A tyrosine on a surface loop was the landmark of this site on a glutaredoxin family protein from Spirulina subsalsa. The binder was an antibody Fv, with its heavy chain (HC) and light chain (LC) each numbered sequentially. All structures and binding effects here were computed rather than measured, and may be mistaken.

Target: MKLIFYHKPGCHLCETLAEKLAQLPNLSLELEMRDITTRADWFAAYEYEIPVIAQIVEGEEVVLPRLSPRLPIQQIERMLKKTLRM

Starting design: VH: QVQLVQSGAEVKKPGSSVKVSCKASGGSFSEHPISWVRQAPGQGLEWMGGILALFDATNYAQKFQGRVTITADESTSTAYMELSSLRSEDTAVYYCARADHDQRIRGFAVWGKGTTVTVSS VL: QSVLTQPPSVSAAPGQKVTISCSGSSSNIGKGYVSWYQQLPGTAPKLLIYDDNLRPSGIPDRFSGSKSGTSATLGITGLQTGDEADYYCGTFYKSLVGVTVFGGGTKLTVL

A model of the two together, with the target as the first chain:
């Protein structure tokens, strides 16, 4: 499963969420890492929002509901399973 | 933890220009927009414009377009506001201020102490 | 001639509640994030409320914000003499630089 992960260097919440996504017991995720400091359009969209996760659905980028990096891994996995288009 | 330290008071004649500095310390300078806000004596706050050094992006309030120039020097973590063709109504305190996107604060969480500019003959 | 309209002054006694309104339009309050600032005499403004209704650390919960349509309101309960100050609403637009407009300010007198 491929997801887009918007972040920036030094974002501790981004680091925490990425680590938890790598540890999901029942989902295998491939994260395309997008550093918002390298693109003005990403920065304008997400500078107050990172970490942001999106999925390509029928050729369109769809931003997923916010996943708090502070939630337990099991709860993050349950929320993703409800949201992802498989 | 982020501080904005502004340059000292200025006395100017009508028709001249002023350039005020705002040095950021303790934070990521280029990644946070720096805004300039002025306040004439007995008057309200007035946003003049701002700069995001990371992409060299500026935006100016319409009232000041053509008279204000905002720049940044990343090597010194300093933003500058230059106001030209000064008039007596430009007498004001000039503040620099910024939001904090790392804490997701959409509002001016950090302010400089202000720079008084007096325009008189 | 402020884009955002605030009453010029409000007053109330210590211990009472006061509200300060901020009226705008769909192009500012309707699409932006409302912030509120306190300015004590001779000082720089201080952020009280951001993102319409959130308080930064250190701001007591007797300060509250709300937004409805094109209007915003600052509420202050349990008024203290130290609350006597000028209060400004502002909108913060999501953009690279973060365009902001301010209200004209409201002088709060605690009688």
């Amino acid at each position: 499963m491929k997801l887009i992960f918007y972040h920036k260097p030094g974002c501790h919440l981004c680091e925490t969420l990425a680590e938890k996504l790598a540890q999901l017991p029942n989902l295998s995720l491939e994260l395309e890492m997008r550093d918002i400091t390298t693109r003005a359009d990403w920065f304008a969209a997400y500078e107050y929002e990172i970490p942001v996760i999106a999925q390509i659905v029928e050729g369109e980028e769809v931003v997923l509901p916010r996943l708090s990096p502070r939630l337990p891994i099991q709860q993050i996995e349950r929320m993703l399973k409800k949201t992802l288009r498989m | 933890q982020v501080q904005l330290v502004q340059s000292g008071a200025e006395v100017k004649k009508p028709g001249s220009s002023v350039k005020v500095s705002c040095k950021a310390s303790g934070g990521s300078f280029s990644e946070h927009p720096i805004s300039w806000v002025r306040q004439a004596p007995g008057q309200g706050l007035e946003w003049m414009g701002g700069i995001l050094a990371l992409f060299d992006a500026t935006n100016y309030a319409q009232k000041f377009q053509g008279r204000v120039t905002i720049t940044a020097d990343e090597s010194t973590s300093t933003a500058y506001m230059e106001l030209s063709s000064l008039r007596s109504e430009d007498t004001a305190v000039y503040y620099c201020a910024r939001a904090d996107h790392d804490q997701r604060i959409r509002g001016f969480a950090v302010w400089g102490k202000g720079t008084t500019v007096t325009v008189s003959s | 001639q402020s884009v955002l309209t605030q009453p010029p002054s409000v007053s109330a006694a210590p211990g009472q509640k006061v509200t300060i309104s901020c009226s705008g339009s769909s192009s500012n309050i309707g699409k932006g994030y409302v912030s509120w600032y306190q300015q004590l005499p001779g000082t720089a403004p201080k952020l009280l409320i951001y993102d319409d209704n959130l308080r930064p650390s250190g701001i007591p919960d007797r300060f509250s914000g709300s937004k409805s349509g094109t209007s915003a309101t600052l509420g202050i309960t349990g008024l203290q003499t130290g609350d006597e100050a000028d209060y400004y609403c502002g909108t913060f637009y999501k953009s690279l630089v973060g365009v902001t407009v301010f209200g004209g300010g409201t002088k709060l007198t605690v009688l």

Initially, HC Ala99, His101, Arg104 and Arg106 in CDR-H3, together with LC Phe92, surrounded that tyrosine, target Tyr48. HC Leu52, Leu54 and Phe55 in CDR-H2 joined LC Leu96 around target Phe43, on a neighbouring helix. HC Glu31 and Asp102 formed salt bridges with target Lys8.

In the first round, leucine in place of LC Ser95 and phenylalanine in place of LC Leu96, both in CDR-L3, weakened predicted binding. The leucine reached target Ala44 and Tyr48, and the phenylalanine kept the helix contacts while adding a backbone hydrogen bond to target Glu47. However, HC Arg104 stopped resting against Tyr48, which may have outweighed these additions.

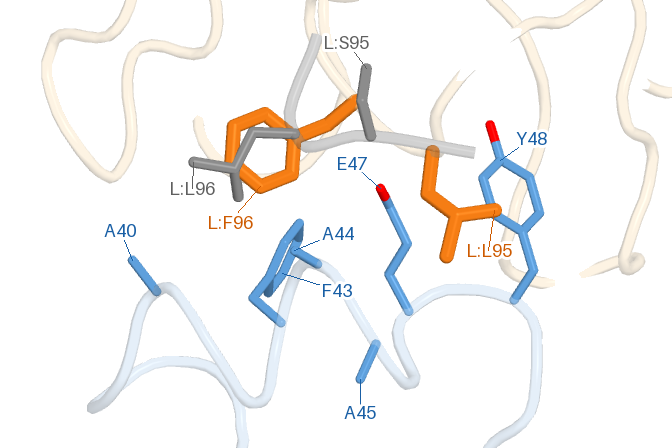
Leucine in place of LC Ser95 and phenylalanine in place of LC Leu96 near target Phe43, Ala44 and Tyr48, with old side chains gray, new ones orange and target residues blue. Here and below, any dashes link polar atoms that lie close in one sampled model; only those that persist from model to model count as bonds in the text.

Valine in place of LC Ser95 with tyrosine in place of LC Leu96 was flagged as a predicted affinity loss. Valine grazed target Glu47 as serine had, and tyrosine still met target Phe43 and Ala44, so the contacts left the loss unexplained.

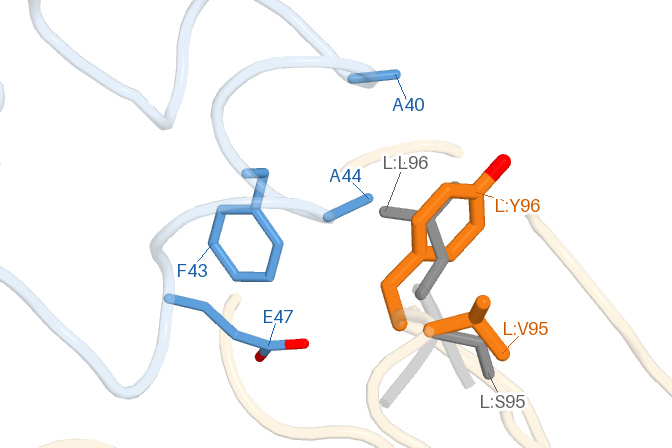
Valine in place of LC Ser95 and tyrosine in place of LC Leu96, near target Phe43, Ala44 and Glu47.

With valine in place of HC Leu54, asparagine in place of HC His101, tyrosine in place of HC Arg106 and glycine in place of LC Ser95, modelled affinity fell sharply. The complex could not be placed reliably. Removing arginine's salt bridge to target Glu49 and shortening the leucine beside target Phe43 were both plausible causes.

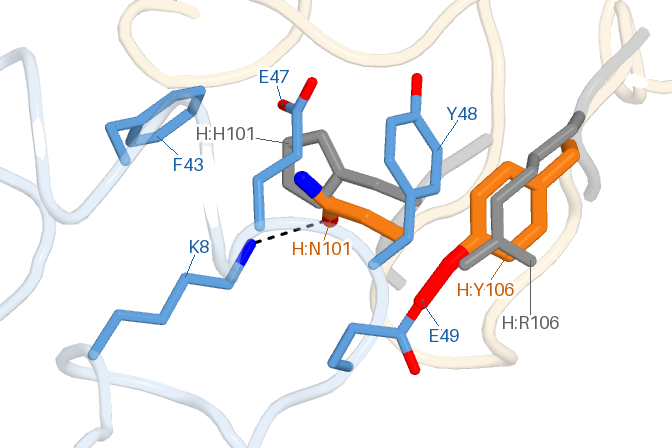
Asparagine in place of HC His101 and tyrosine in place of HC Arg106, near target Tyr48 and Glu49.

Serine in place of HC Glu31 and tyrosine in place of HC Arg106 gave reason to expect much weaker binding. No dependable pose emerged, but neither neutral side chain could preserve the former salt bridges, to target Lys8 and Glu49 respectively. This suggested that charge pairing mattered.

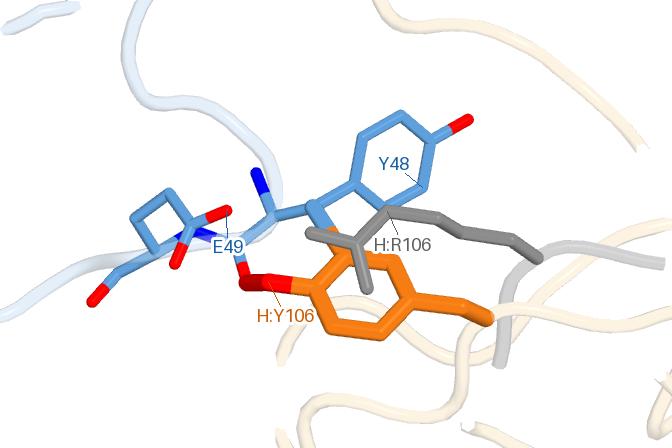
Tyrosine in place of HC Arg106, beside target Tyr48 and Glu49.

Introducing aspartate in place of HC Ala99 and glycine in place of LC Ser95 brought essentially no shift in predicted binding. Aspartate added a hydrogen bond to target Tyr48, and HC Arg104 gained one to that residue's backbone. The cost of stripping water from a carboxylate may have cancelled the benefit.

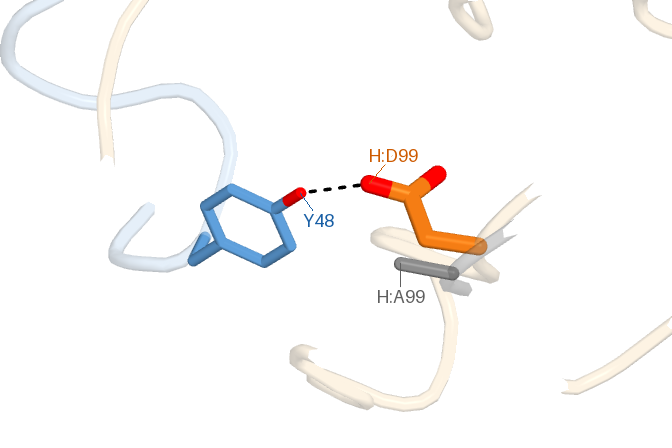
Aspartate in place of HC Ala99, beside target Tyr48.

For arginine in place of HC Gln103 with glycine in place of LC Ser95, the computed result was rough parity with the best design so far, still the starting one. Neither glutamine nor arginine engaged the target steadily, and the glycine only skimmed it. HC Ala99 lost its contact with target Tyr48.

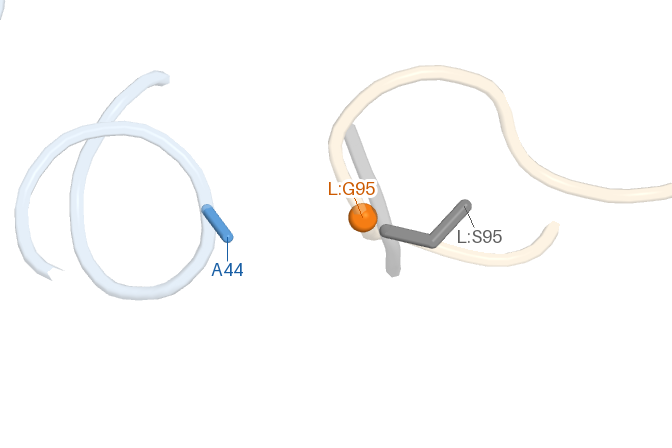
Glycine in place of LC Ser95, near target Ala44.

Valine in place of HC Phe55 and tyrosine in place of LC Leu96 greatly weakened predicted binding, leaving the pose uncertain. The phenylalanine had spanned target Thr37, Arg39, Ala40 and Phe43, a surface that a small, branched valine probably could not cover.

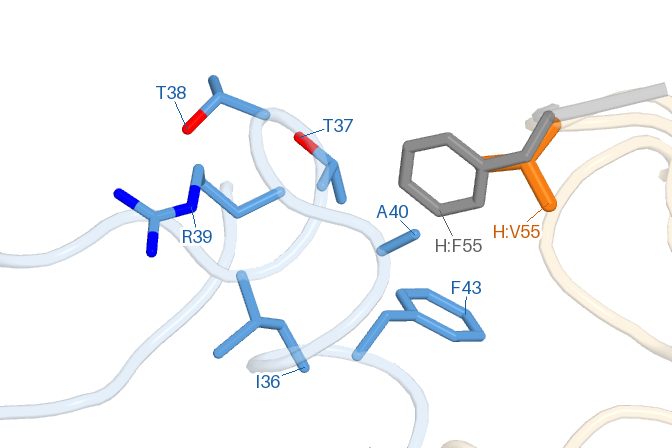
Valine in place of HC Phe55, laid onto the earlier pose near target Thr37, Ala40 and Phe43.

Proline in place of HC His101 with glycine in place of LC Ser95 registered as a predicted affinity gain, and both edits were carried forward. Proline gave up histidine's contact with target Phe43 but stayed against Glu47 and Tyr48, while HC Arg104 gained a hydrogen bond to the Tyr48 backbone. Proline restricts backbone motion and may have steadied CDR-H3, although the glycine could also have contributed.

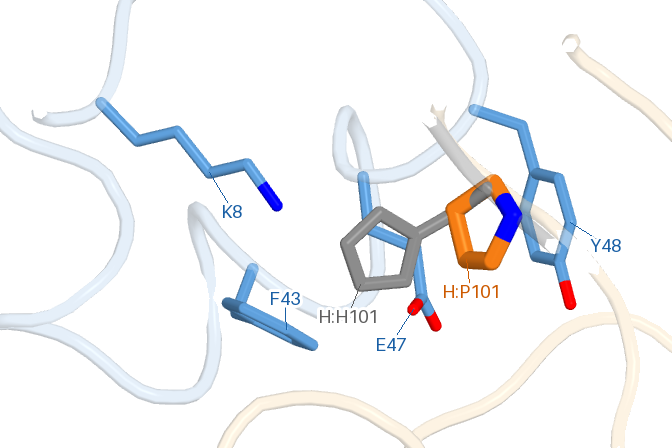
Proline in place of HC His101, near target Phe43, Glu47 and Tyr48.

With leucine in place of HC Phe55, methionine in place of HC Ala99, alanine in place of HC Pro101 and proline in place of HC Arg104, computed affinity dropped far below the new best design. No trustworthy pose remained. The edits disturbed both helix and loop contacts, including arginine's hydrogen bonds to the backbone of target Tyr48, Glu49 and Ile50, so no single cause stood out.

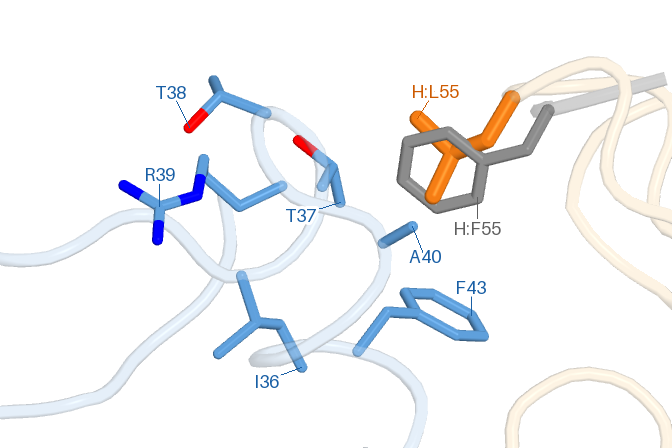
Leucine in place of HC Phe55, near target Thr37, Ala40 and Phe43.

Leucine in place of HC Phe55 and lysine in place of HC Pro101 were expected to make binding much weaker. The binding geometry was again unresolved. Leucine lacked the flat ring that had lain along the target helix, and lysine lacked proline's rigidity; either could have mattered.

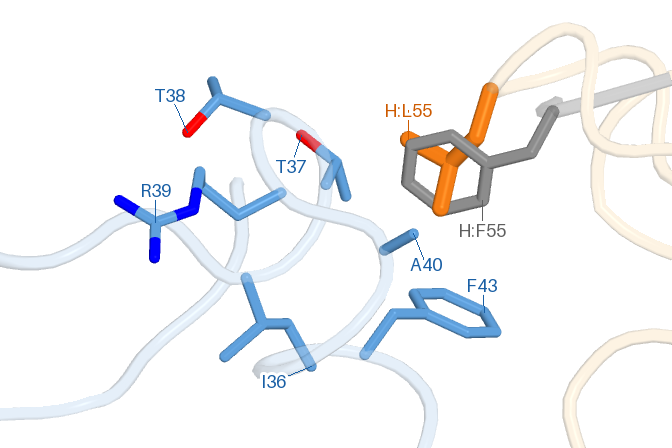
Leucine in place of HC Phe55, beside target Thr37 through Ala40.

Putting tyrosine in place of HC Phe55 and tryptophan in place of HC Pro101 produced a steep decline in modelled binding, with no convincing arrangement of the complex. Keeping an aromatic ring was therefore not enough in this pair. The added hydroxyl may have fitted poorly, or tryptophan may have crowded target Glu47 and Tyr48.

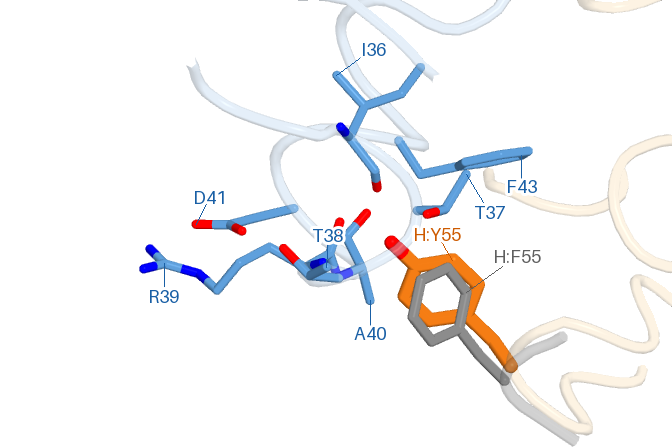
Tyrosine in place of HC Phe55, laid onto the earlier pose near target Thr37, Ala40 and Phe43.

When aspartate in place of HC Glu31 and alanine in place of HC Pro33 were examined, the prediction was a gain over the best design so far, and both CDR-H1 edits were kept. Aspartate preserved the salt bridge to target Lys8 and a contact with Phe43 that glutamate had by then acquired. Alanine gave up a faint contact with target Glu47. A shorter acid or a more relaxed loop might have helped, but the contacts showed no clear reason.

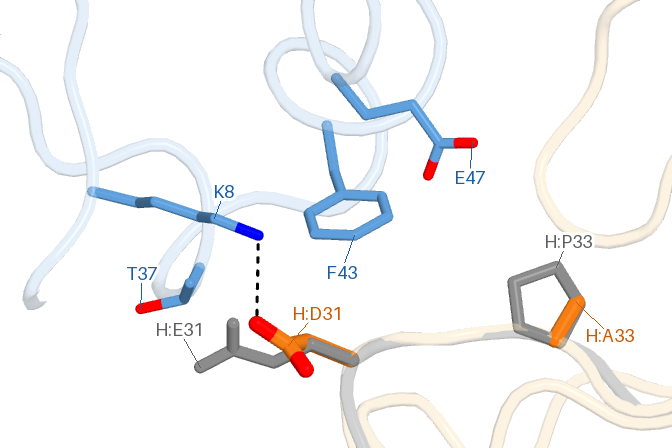
Aspartate in place of HC Glu31 and alanine in place of HC Pro33, near target Lys8, Phe43 and Glu47.

Tyrosine in place of HC Asp100 and serine in place of LC Leu96 severely weakened computed binding. Leucine had covered target Ala40, Phe43 and Ala44, whereas the small, polar serine only brushed Ala44, probably leaving that hydrophobic patch exposed. HC position 100 stayed at the margin of target Tyr48, though its edit could have altered the loop.

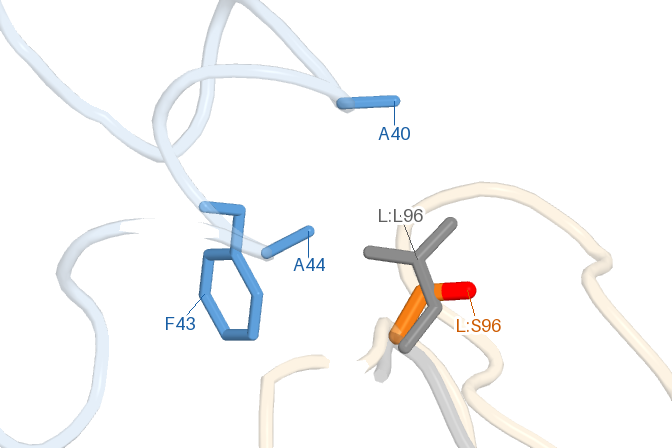
Serine in place of LC Leu96, near target Ala40, Phe43 and Ala44.

Tyrosine in place of HC Leu54 with asparagine in place of HC Asp100 was flagged as a large predicted affinity loss. Tyrosine retained target Thr37 but lost Phe43, so a larger side chain covered less of the helix. Asparagine remained peripheral, yet this round and the previous one both removed Asp100, hinting at a possible structural role.

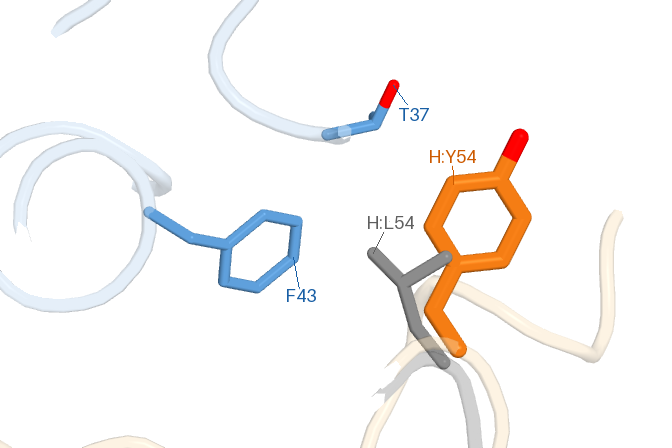
Tyrosine in place of HC Leu54, near target Thr37 and Phe43.

With tyrosine in place of both HC Arg104 and LC Leu96, modelled affinity held roughly steady, and neither edit was kept. The HC tyrosine met target Leu13 and Tyr48 and removed a positive charge near target Arg66, but retained only the Ile50 backbone hydrogen bond. The LC tyrosine lost target Ala40. These gains and losses may have balanced.

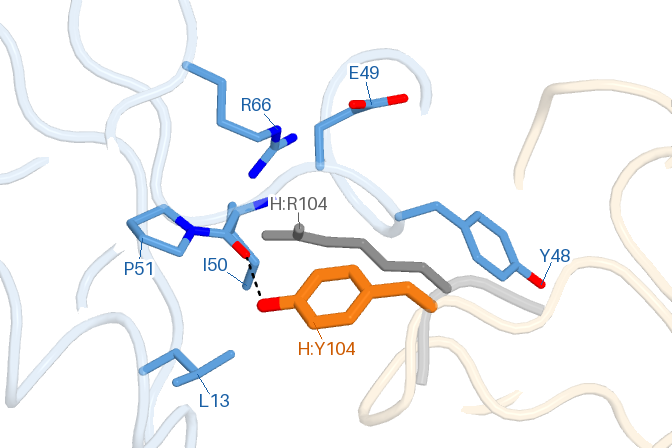
Tyrosine in place of HC Arg104, near target Leu13, Tyr48, Ile50 and Arg66.

Glycine in place of HC Ala99, glutamate in place of HC Asp102, leucine in place of LC Tyr93 and proline in place of LC Gly98 gave reason to expect stronger binding, and all were adopted. Glutamate maintained the salt bridge to target Lys8, glycine made less contact with Tyr48, and neither LC position engaged the target steadily. Elsewhere, HC Arg104 settled against target Arg66 and LC Lys94 against target Ala45, suggesting an indirect benefit through loop shape.

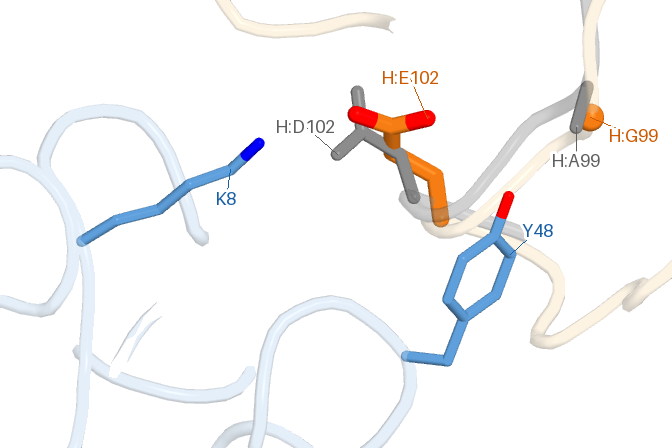
Glutamate in place of HC Asp102 and glycine in place of HC Ala99, near target Lys8 and Tyr48.

Introducing isoleucine in place of HC Leu54, leucine in place of HC Pro101, valine in place of HC Ile105 and lysine in place of HC Arg106 brought a large decline in predicted binding. Despite its matching charge, lysine lost the salt bridge to target Glu49. LC Lys94 took over that bridge and left target Ala45, while LC Phe92 lost target Tyr48 and HC Arg104 lost target Arg66. Mostly conservative edits had apparently rearranged the interface.

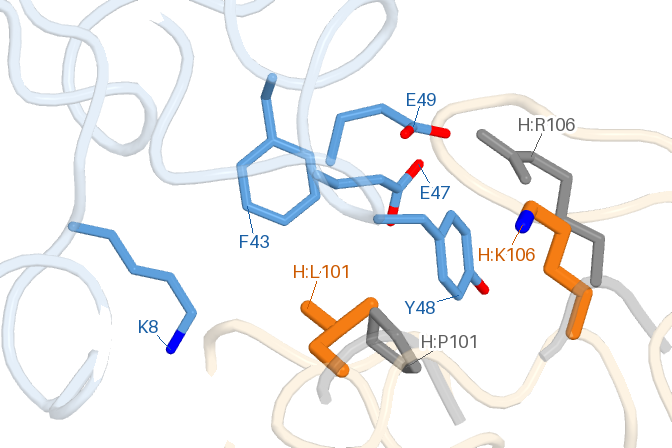
Leucine in place of HC Pro101 and lysine in place of HC Arg106, near target Lys8, Tyr48 and Glu49.

The best design overall combined the edits of the eighth, twelfth and sixteenth rounds. It was predicted to bind far better than the start, with a confidently modelled interface.

Final design: VH: QVQLVQSGAEVKKPGSSVKVSCKASGGSFSDHAISWVRQAPGQGLEWMGGILALFDATNYAQKFQGRVTITADESTSTAYMELSSLRSEDTAVYYCARGDPEQRIRGFAVWGKGTTVTVSS VL: QSVLTQPPSVSAAPGQKVTISCSGSSSNIGKGYVSWYQQLPGTAPKLLIYDDNLRPSGIPDRFSGSKSGTSATLGITGLQTGDEADYYCGTFLKGLVPVTVFGGGTKLTVL

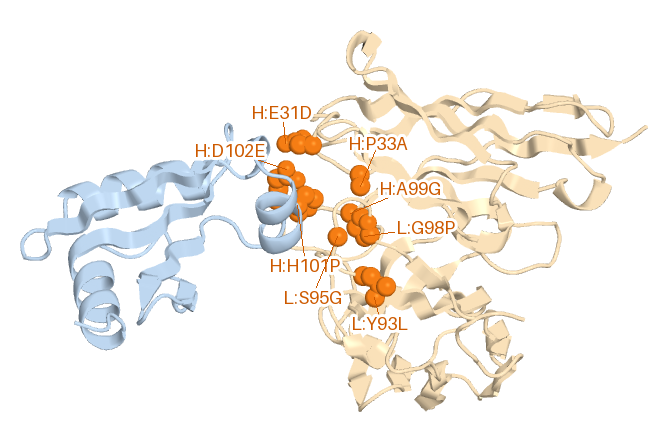
The final complex, with the target pale blue, the binder pale orange and side chains that differ from the start as orange spheres.

The predictions favored hydrophobic cover around target Phe43, supplied by HC Leu52, Leu54 and Phe55 and LC Leu96. Around target Tyr48, they favored a compact HC Pro101, an aromatic LC Phe92, HC Arg106 paired with target Glu49, and a side chain at HC 104 able to hydrogen-bond to the loop's backbone. Target Lys8 was best served by acids at HC 31 and 102, with aspartate and glutamate respectively in the best combination.

The changes to avoid were replacing HC Leu54, Phe55, Asp100 or Arg106, putting a large side chain at HC 101, or making LC 96 small and polar. Because every round combined edits, each of these preferences remained an inference.